# Design review: a nanobody against ubiquitin-like protein 5

Target, ubiquitin-like protein 5 from Chromadorea: MASQTQGIQQLLAAEKRAAEKINEARKRKNQHLSPSEASKPLFSDRFRRVPKPVKMIEVTVNDRLGKKVRVKCNPNDTIGDLKKLIAAQTGTRHEKIVLKKWYVIYKDHITLMDYEIHDGFNFELYYQ

Starting nanobody, numbered sequentially along the chain: EVQLVESGGGLVQAGGSLRLSCVASGILFSDYPNAWYRQPPGNERDWVATILGSRTEYADSVKGRFTVSRDNAKNTLYLQMNSLEPEDTATYYCWDEYYGIWGQGTLVTVSS

The two are predicted to dock like this:
């Protein structure tokens, strides 16, 4: 009963976090086109942030014909990146792939982490 | 014209090694995945390996024995096959996801 509403709110929160990250990346990219960027010290960039722990996860993708594909991926992958991996394992093009769960269509630019997708998650695979 | 051409197949004894090549012409390999597939005689085409940048993935049946790589300067995809088994006998195909095209295939026969 409440789990469907909670799932929708989690997806909306993931979309909001992804949108904020995209806006921050655009701002940094525009600042990086500045001619003065090339003169900055390099040693501080190597220690500016701690690399996030990257633990591979495995998701399953189930199509309408009952075919099940297991795909190893990174939580930092976007849904678009995952579609490319699925396409490679199924001999299709990523542009034809739609990933769903319940009534939610997962958007290409949002990461698996932002959608809170964990090891063992099962997607429903559709073709467009 | 746009095409993928595999080569390097042949007859090899079990335990042996082969290196397959897939040369792209009319296109350059992109930031999209490439893959190797194989089709055993009388069977469906099965996924073998995928490469996307530095990431590689393998079917369970070949993991640890096969290595996929790509040389962008030579516009060539490779499959190094070690410790070959008779069950590896198949026609091997390369595939490019960006253009959605297959190569013509190269036959690998592993005798016991």
């Amino acid at each position: 009963m409440a789990s469907q509403t909670q799932g929708i709110q989690q997806l909306l929160a993931a979309e909001k976090r992804a949108a904020e990250k995209i806006n921050e990346a655009r701002k940094r990219k525009n600042q990086h086109l500045s001619p003065s960027e090339a003169s900055k010290p390099l040693f501080s960039d190597r220690f500016r942030r701690v690399p996030k722990p990257v633990k591979m996860i495995e998701v399953t993708v189930n199509d309408r014909l009952g075919k099940k594909v297991r795909v190893k991926c990174n939580p930092n992958d976007t849904i678009g990146d995952l579609k490319k991996l699925i396409a490679a394992q199924t001999g299709t093009r990523h542009e034809k792939i739609v990933l769903k769960k319940w009534y939610v269509i997962y958007k290409d630019h949002i990461t698996l982490m932002d959608y809170e997708i964990h090891d063992g998650f099962n997607f429903e695979l559709y073709y467009q | 014209e746009v095409q993928l051409v595999e080569s390097g197949g042949g007859l090899v004894q079990a335990g042996g090694s082969l290196r397959l090549s897939c040369v792209a012409s009319g296109i350059l390999f992109s930031d999209y995945p490439n893959a190797w597939y194989r089709q055993p005689p009388g069977n469906e085409r099965d996924w073998v390996a995928t490469i996307l940048g530095s990431r590689t993935e393998y079917a369970d049946s070949v993991k640890g024995r096969f290595t996929v790589s790509r040389d962008n300067a030579k516009n060539t995809l490779y499959l190094q096959m070690n410790s070959l088994e008779p069950e590896d006998t198949a026609t091997y195909y390369c595939w490019d996801e960006y253009y959605g095209i297959w190569g013509q295939g190269t036959l690998v026969t592993v005798s016991s």

All structures and changes in binding described here were computer predictions, and none was measured experimentally.

## 1. Y32->D

Binder Y32, in CDR1, rested against K84 and H94 of the target. With aspartate in its place, computed binding went down sharply, and the starting design remained the parent sequence, the one on which the next mutant was built. The mutant could not be placed reliably on the target. Although an acid might seem suited to a nearby lysine, aspartate was probably too small to replace the ring's packing.

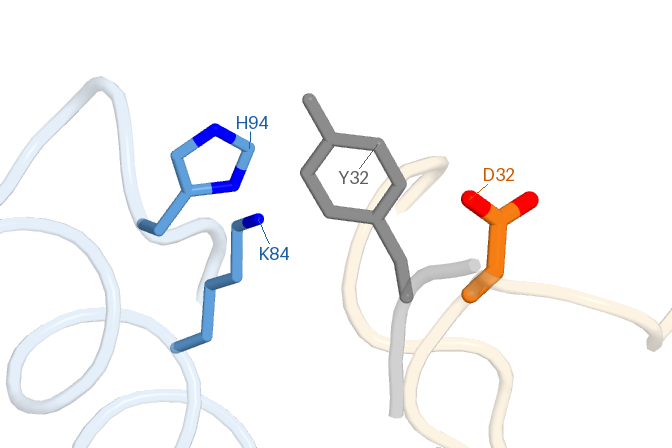
Y32->D laid onto the parent pose, with the old side chain gray, the new one orange, and target K84 and H94 blue. Only one of the repeated predictions is pictured each time, with dashes for its possible hydrogen bonds; only those that persist from model to model count as bonds in the text.

## 2. E57->G

This mutation removed the side chain of binder E57, in CDR2, which only grazed target M56 and K72. Computed binding fell steeply. No dependable complex emerged, and such faint contacts did not explain the loss. Glycine may have loosened the backbone, or the position may have needed a long side chain.

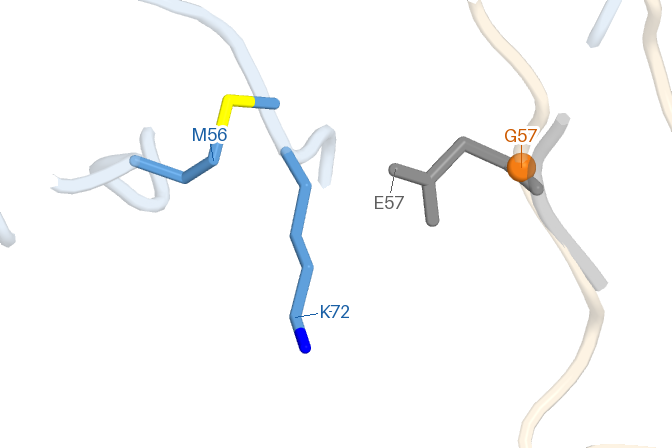
E57->G beside target M56 and K72.

## 3. Y32->E

Glutamate replaced binder Y32, the CDR1 ring lying on target K84 and H94. The result was a large drop in computed binding, and the nanobody's placement became uncertain. Since the longer acid did not rescue the position, it probably needed the broad surface of a ring more than a negative charge.

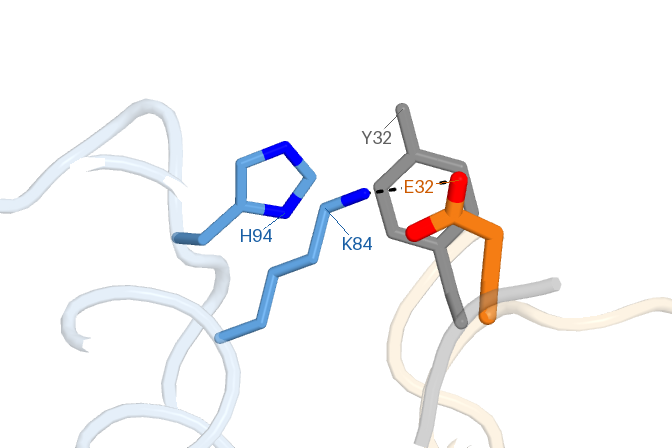
Y32->E with target K84 and H94.

## 4. G100->Y

Binder G100, in CDR3, made only marginal contact with target R93 before it was changed to tyrosine. Computed binding went up greatly, and this mutant became the parent sequence.

Y100 lay against target T92 and R93 and hydrogen-bonded to the backbone of G91, probably filling space that glycine had left empty. Elsewhere, binder Y32 gained a hydrogen bond to target E95, while binder L52 and R55 met target K84 and L85, respectively. Binder Y32, W95 and E97 lost their respective contacts with target K84, T92 and A87.

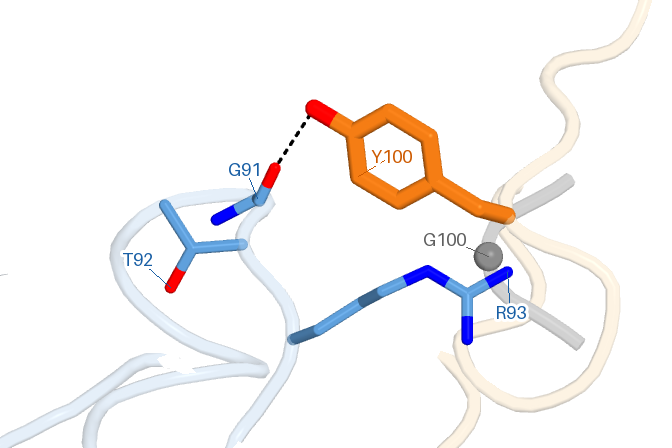
G100->Y next to target G91, T92 and R93.

## 5. P33->S

Serine was substituted for binder P33, a CDR1 residue that sat on K84 and A88 in the target's helix. Computed binding went far down, and the prediction gave no trustworthy arrangement of the two chains. Proline offers both a nonpolar ring and a stiff backbone, and the small, polar serine probably supplied neither.

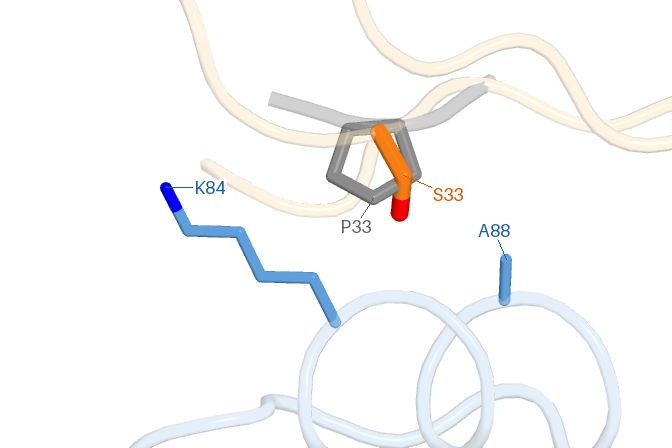
P33->S near target K84 and A88.

## 6. R55->K

Binder R55, in CDR2, formed a salt bridge with target D77 and leaned on L85. Exchanging it for lysine sent computed binding down heavily and left the binding mode unresolved. Positive charge alone was evidently insufficient. Arginine's longer reach and flat guanidinium group may have let it pair with the acid and pack at the same time.

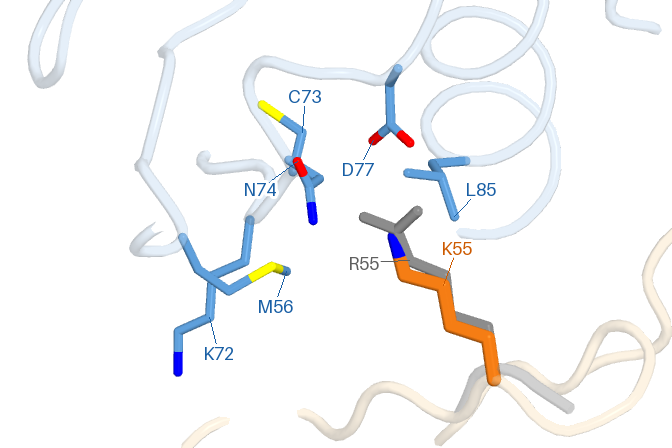
R55->K laid onto the parent pose, among target M56, K72, D77 and L85.

## 7. Y100->R

Arginine took the place of binder Y100, which covered target T92 and R93 and hydrogen-bonded to the G91 backbone. A steep fall in computed binding followed, so tyrosine stayed. There was no reliable structure to inspect, but repulsion from target R93 was a likely cause, together with the loss of the ring's contacts.

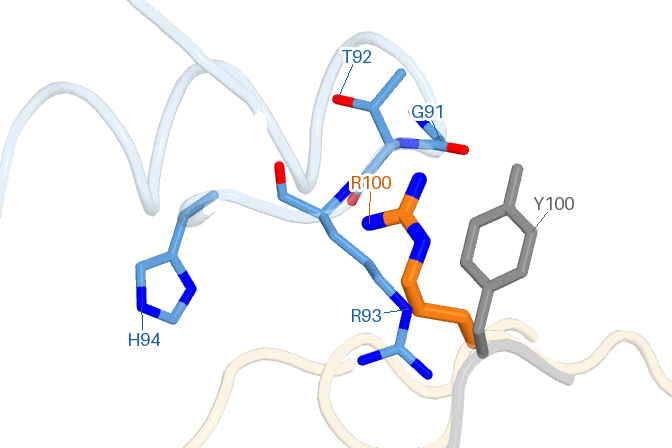
Y100->R laid onto the parent pose, beside target G91, T92, R93 and H94.

## 8. T50->N

Binder T50, in CDR2, touched target A88 and was mutated to asparagine. Computed binding dropped by a wide margin, with no convincing fit to the target. The larger, more polar amide may have suited the alanine methyl group less well than the compact, branched threonine did.

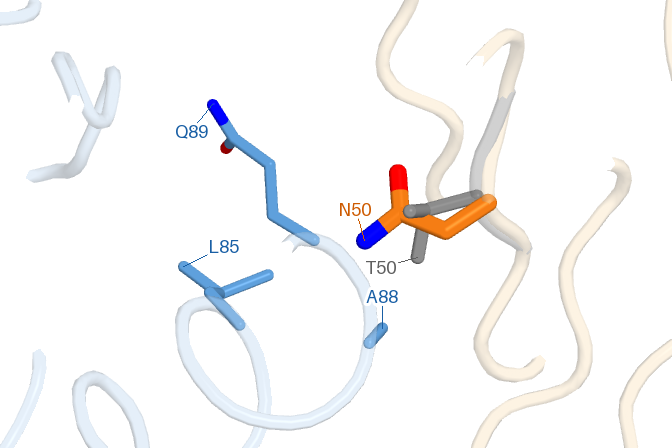
T50->N laid onto the parent pose, near target L85, A88 and Q89.

## 9. E57->Q

Binder E57, lightly brushing target M56 and K72, was changed to its amide, glutamine. Computed binding went up, and Q57 joined Y100 in the parent sequence.

The new residue hydrogen-bonded to the backbone of target K72. Glutamine keeps glutamate's length but can donate a hydrogen bond to a backbone carbonyl, which may explain the gain. Binder L52 also reached target L85, while binder Y32 lost its bond to target E95.

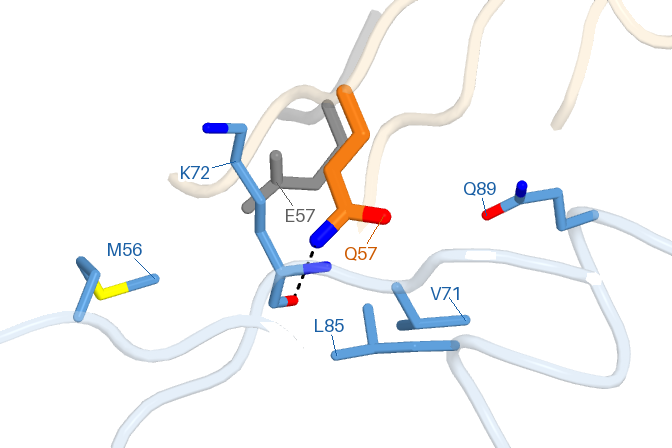
E57->Q with target M56, V71, K72, L85 and Q89.

## 10. W95->F

Binder W95, in CDR3, lay over target A88 and G91. With phenylalanine there, computed binding was essentially unchanged, and the parent sequence kept tryptophan.

The smaller ring covered the same residues, suggesting that the full indole was dispensable. Other changes may have offset each other: binder Y32, P33 and Q57 gained contact with target K84, L85 and K72, respectively, while binder T50, R55 and E97 stopped packing against target A88, L85 and R93.

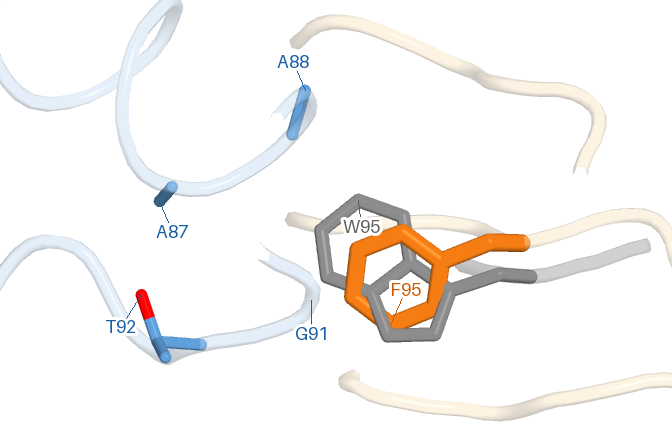
W95->F beside target A87, A88, G91 and T92.

## 11. W95->M

The same binder tryptophan, over target A88 and G91, was next replaced by methionine. Computed binding went down severely, and the mutant found no well-defined position on the target. Hydrophobicity alone seemed inadequate. Alanine and glycine present a shallow surface, which a flat, rigid ring probably covered better than a flexible chain.

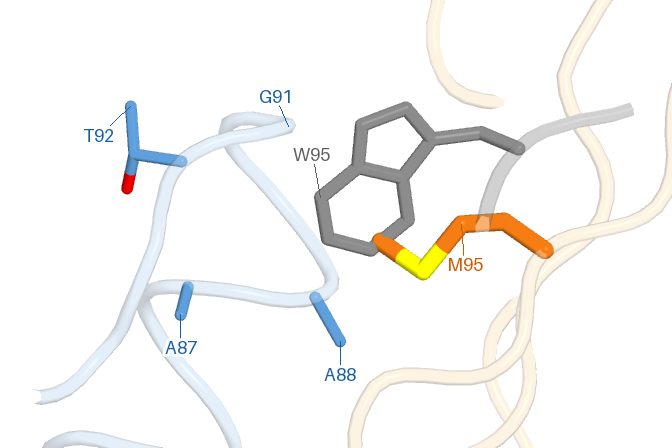
W95->M beside target A87, A88, G91 and T92.

## 12. T50->V

This mutation swapped the hydroxyl of binder T50, next to target A88, for a methyl group. Despite the similar shape, computed binding fell sharply.

V50 still touched target A88, and binder Q57 gained packing with target K72, but binder P33 and R55 lost target A88 and L85, respectively. These small shifts did not explain so large a drop. Taken with the asparagine mutant, the result suggested that threonine's shape and hydroxyl both mattered.

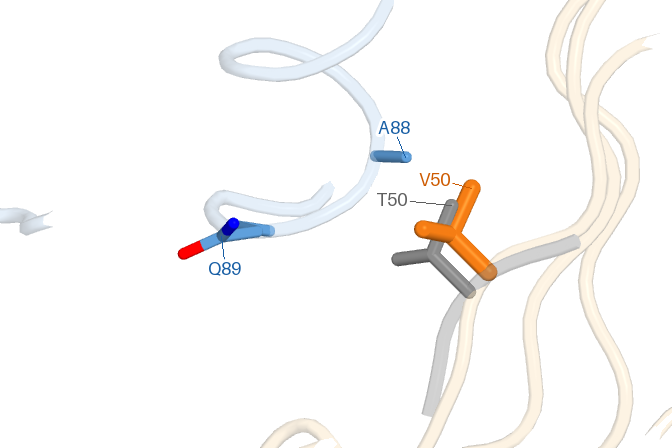
T50->V near target A88 and Q89.

## 13. E97->I

Isoleucine replaced binder E97, a CDR3 residue that lay against target R93 and H94, hydrogen-bonded to the side chain and backbone of H94, and sat near the like-charged target E95. Computed binding rose, and I97 was carried into the parent sequence.

The nanobody shifted, and I97 settled against target K84, A87 and A88. Nonpolar packing on the helix and relief from charge repulsion probably outweighed the lost hydrogen bonds. Binder Y32 regained target K84, binder A35 met target A88, and the backbone of binder T56 bonded to target K72. Binder P33 and T50 came away from target A88, as did binder L52 from target L85.

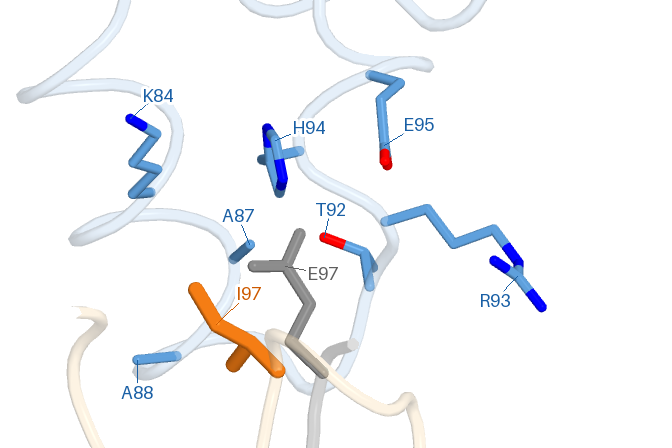
E97->I among target K84, A87, A88, R93, H94 and E95.

## 14. Q57->N

By now binder Q57 hydrogen-bonded to the backbone of target R70 and K72 and lay along V71 and K72. Shortening it to asparagine brought computed binding far down.

N57 kept the packing and the K72 bond but lost the bond to target R70, probably for lack of reach. Binder T56 also lost its backbone bond to target K72. Renewed contacts of binder P33 and L52 with target A88 and L85 did not compensate.

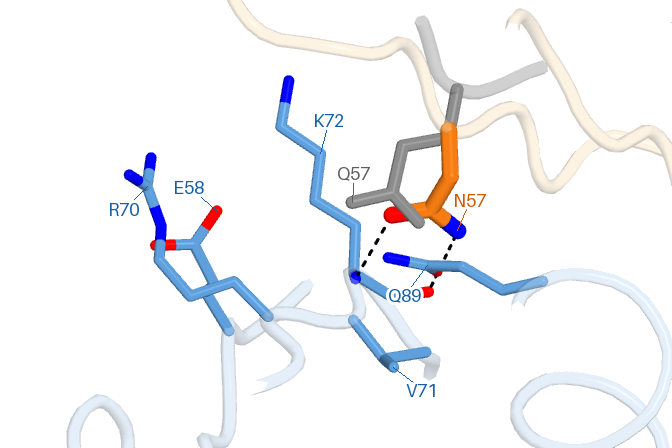
Q57->N alongside target R70, V71 and K72.

## 15. R55->H

Histidine was put in place of binder R55, which paired with target D77 and now rested on target M56. Computed binding went down, and arginine was retained.

H55 touched target M56, K72 and L85 and hydrogen-bonded to the K72 backbone, but the salt bridge was gone. Binder L52 gained target L85, binder T56 lost its bond to target K72, and binder K63 came near that same lysine. The added contacts apparently could not offset the poorer charge pairing.

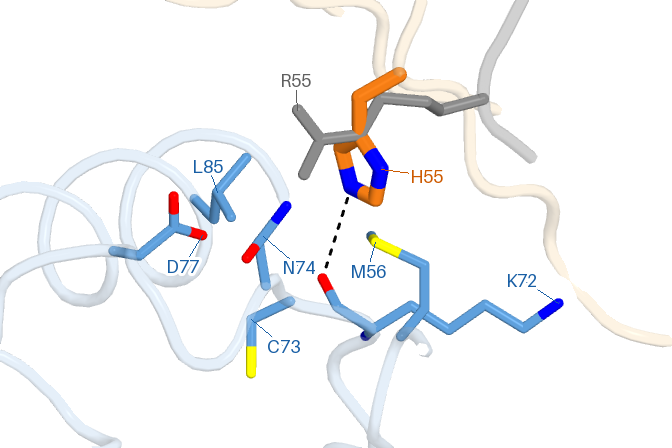
R55->H among target M56, K72, D77 and L85.

## 16. Y100->D

In this parent sequence, binder Y100 lay against target R93 and E95 and hydrogen-bonded to E95. Changing it to aspartate left computed binding about level, and the mutation was not kept.

D100 contacted target R93 and formed a salt bridge with it, which probably made up for the missing ring and fitted the earlier loss with arginine. Binder I97 gained contact with target H94, while binder A35 lost target A88.

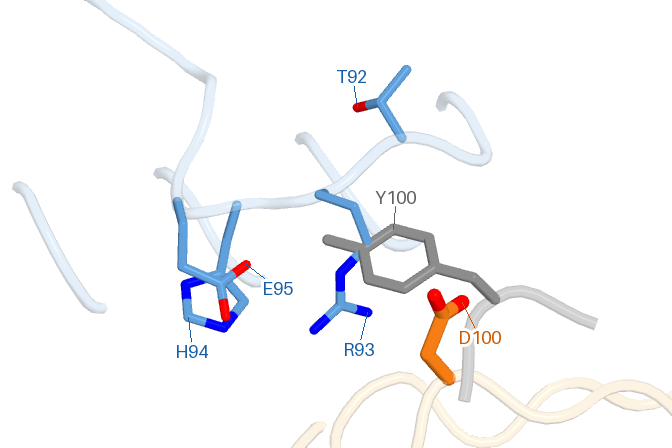
Y100->D with target T92, R93, H94 and E95.

## 17. W95->F

Binder W95, still over target A88 and G91, was again changed to phenylalanine, this time with I97 present. Computed binding went up, and F95 entered the parent sequence.

The ring touched the same target residues, and binder Y100 recovered its hydrogen bond to the backbone of target G91. The parents of the two F95 mutants differed only by E97->I, so the smaller ring may have fitted better in the shifted pose.

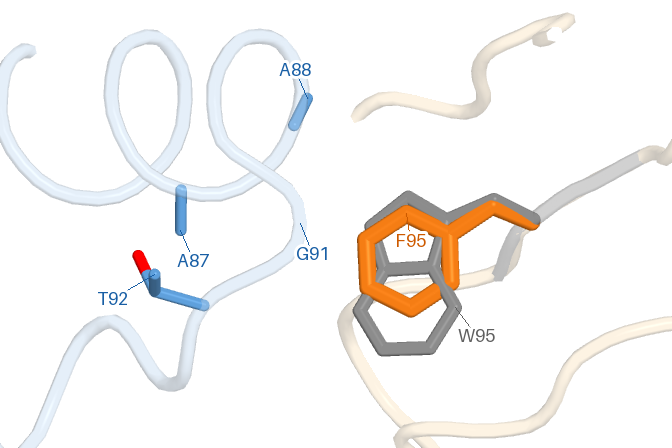
W95->F with target A87, A88, G91 and T92.

## The resulting design

The best design combined E57->Q, W95->F, E97->I and G100->Y. Its computed binding was far above that of the starting nanobody, and its interface was predicted with confidence.

Final sequence: EVQLVESGGGLVQAGGSLRLSCVASGILFSDYPNAWYRQPPGNERDWVATILGSRTQYADSVKGRFTVSRDNAKNTLYLQMNSLEPEDTATYYCFDIYYYIWGQGTLVTVSS

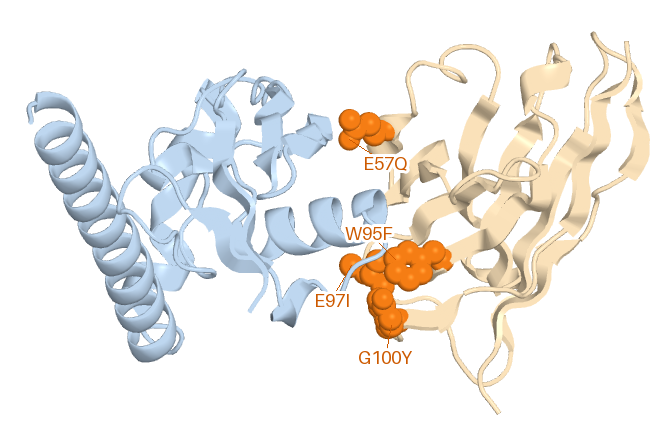
The whole final complex, with the target pale blue, the binder pale orange and the side chains that differ from the start as orange spheres.

## What the predictions favored

The predictions favored close, largely nonpolar coverage of the target's helix around K84 to A88 and the loop after it. On the binder, this meant isoleucine at 97 and an aromatic ring at 95, preferably phenylalanine once I97 was present, along with the original Y32, P33 and T50. Position 100, facing target R93, did well with tyrosine and about equally with aspartate. In the binder's framework, Y37 hydrogen-bonded to the target backbone from A88 to G91, while W47 and W102 rested on target Q89 and G91. These framework residues were never mutated, so their importance went untested.

Around the target's strand, the predictions favored long polar side chains: glutamine at binder position 57 to reach the backbone of target R70 and K72, and arginine at 55 to pair with target D77.

The binder changes to avoid, by computed binding, were acids at 32, serine at 33, asparagine or valine at 50, lysine or histidine at 55, glycine or asparagine at 57, methionine at 95, and arginine or a return to glycine at 100. Several of these looked conservative, which suggested that exact length and shape mattered as much as chemical class on this surface.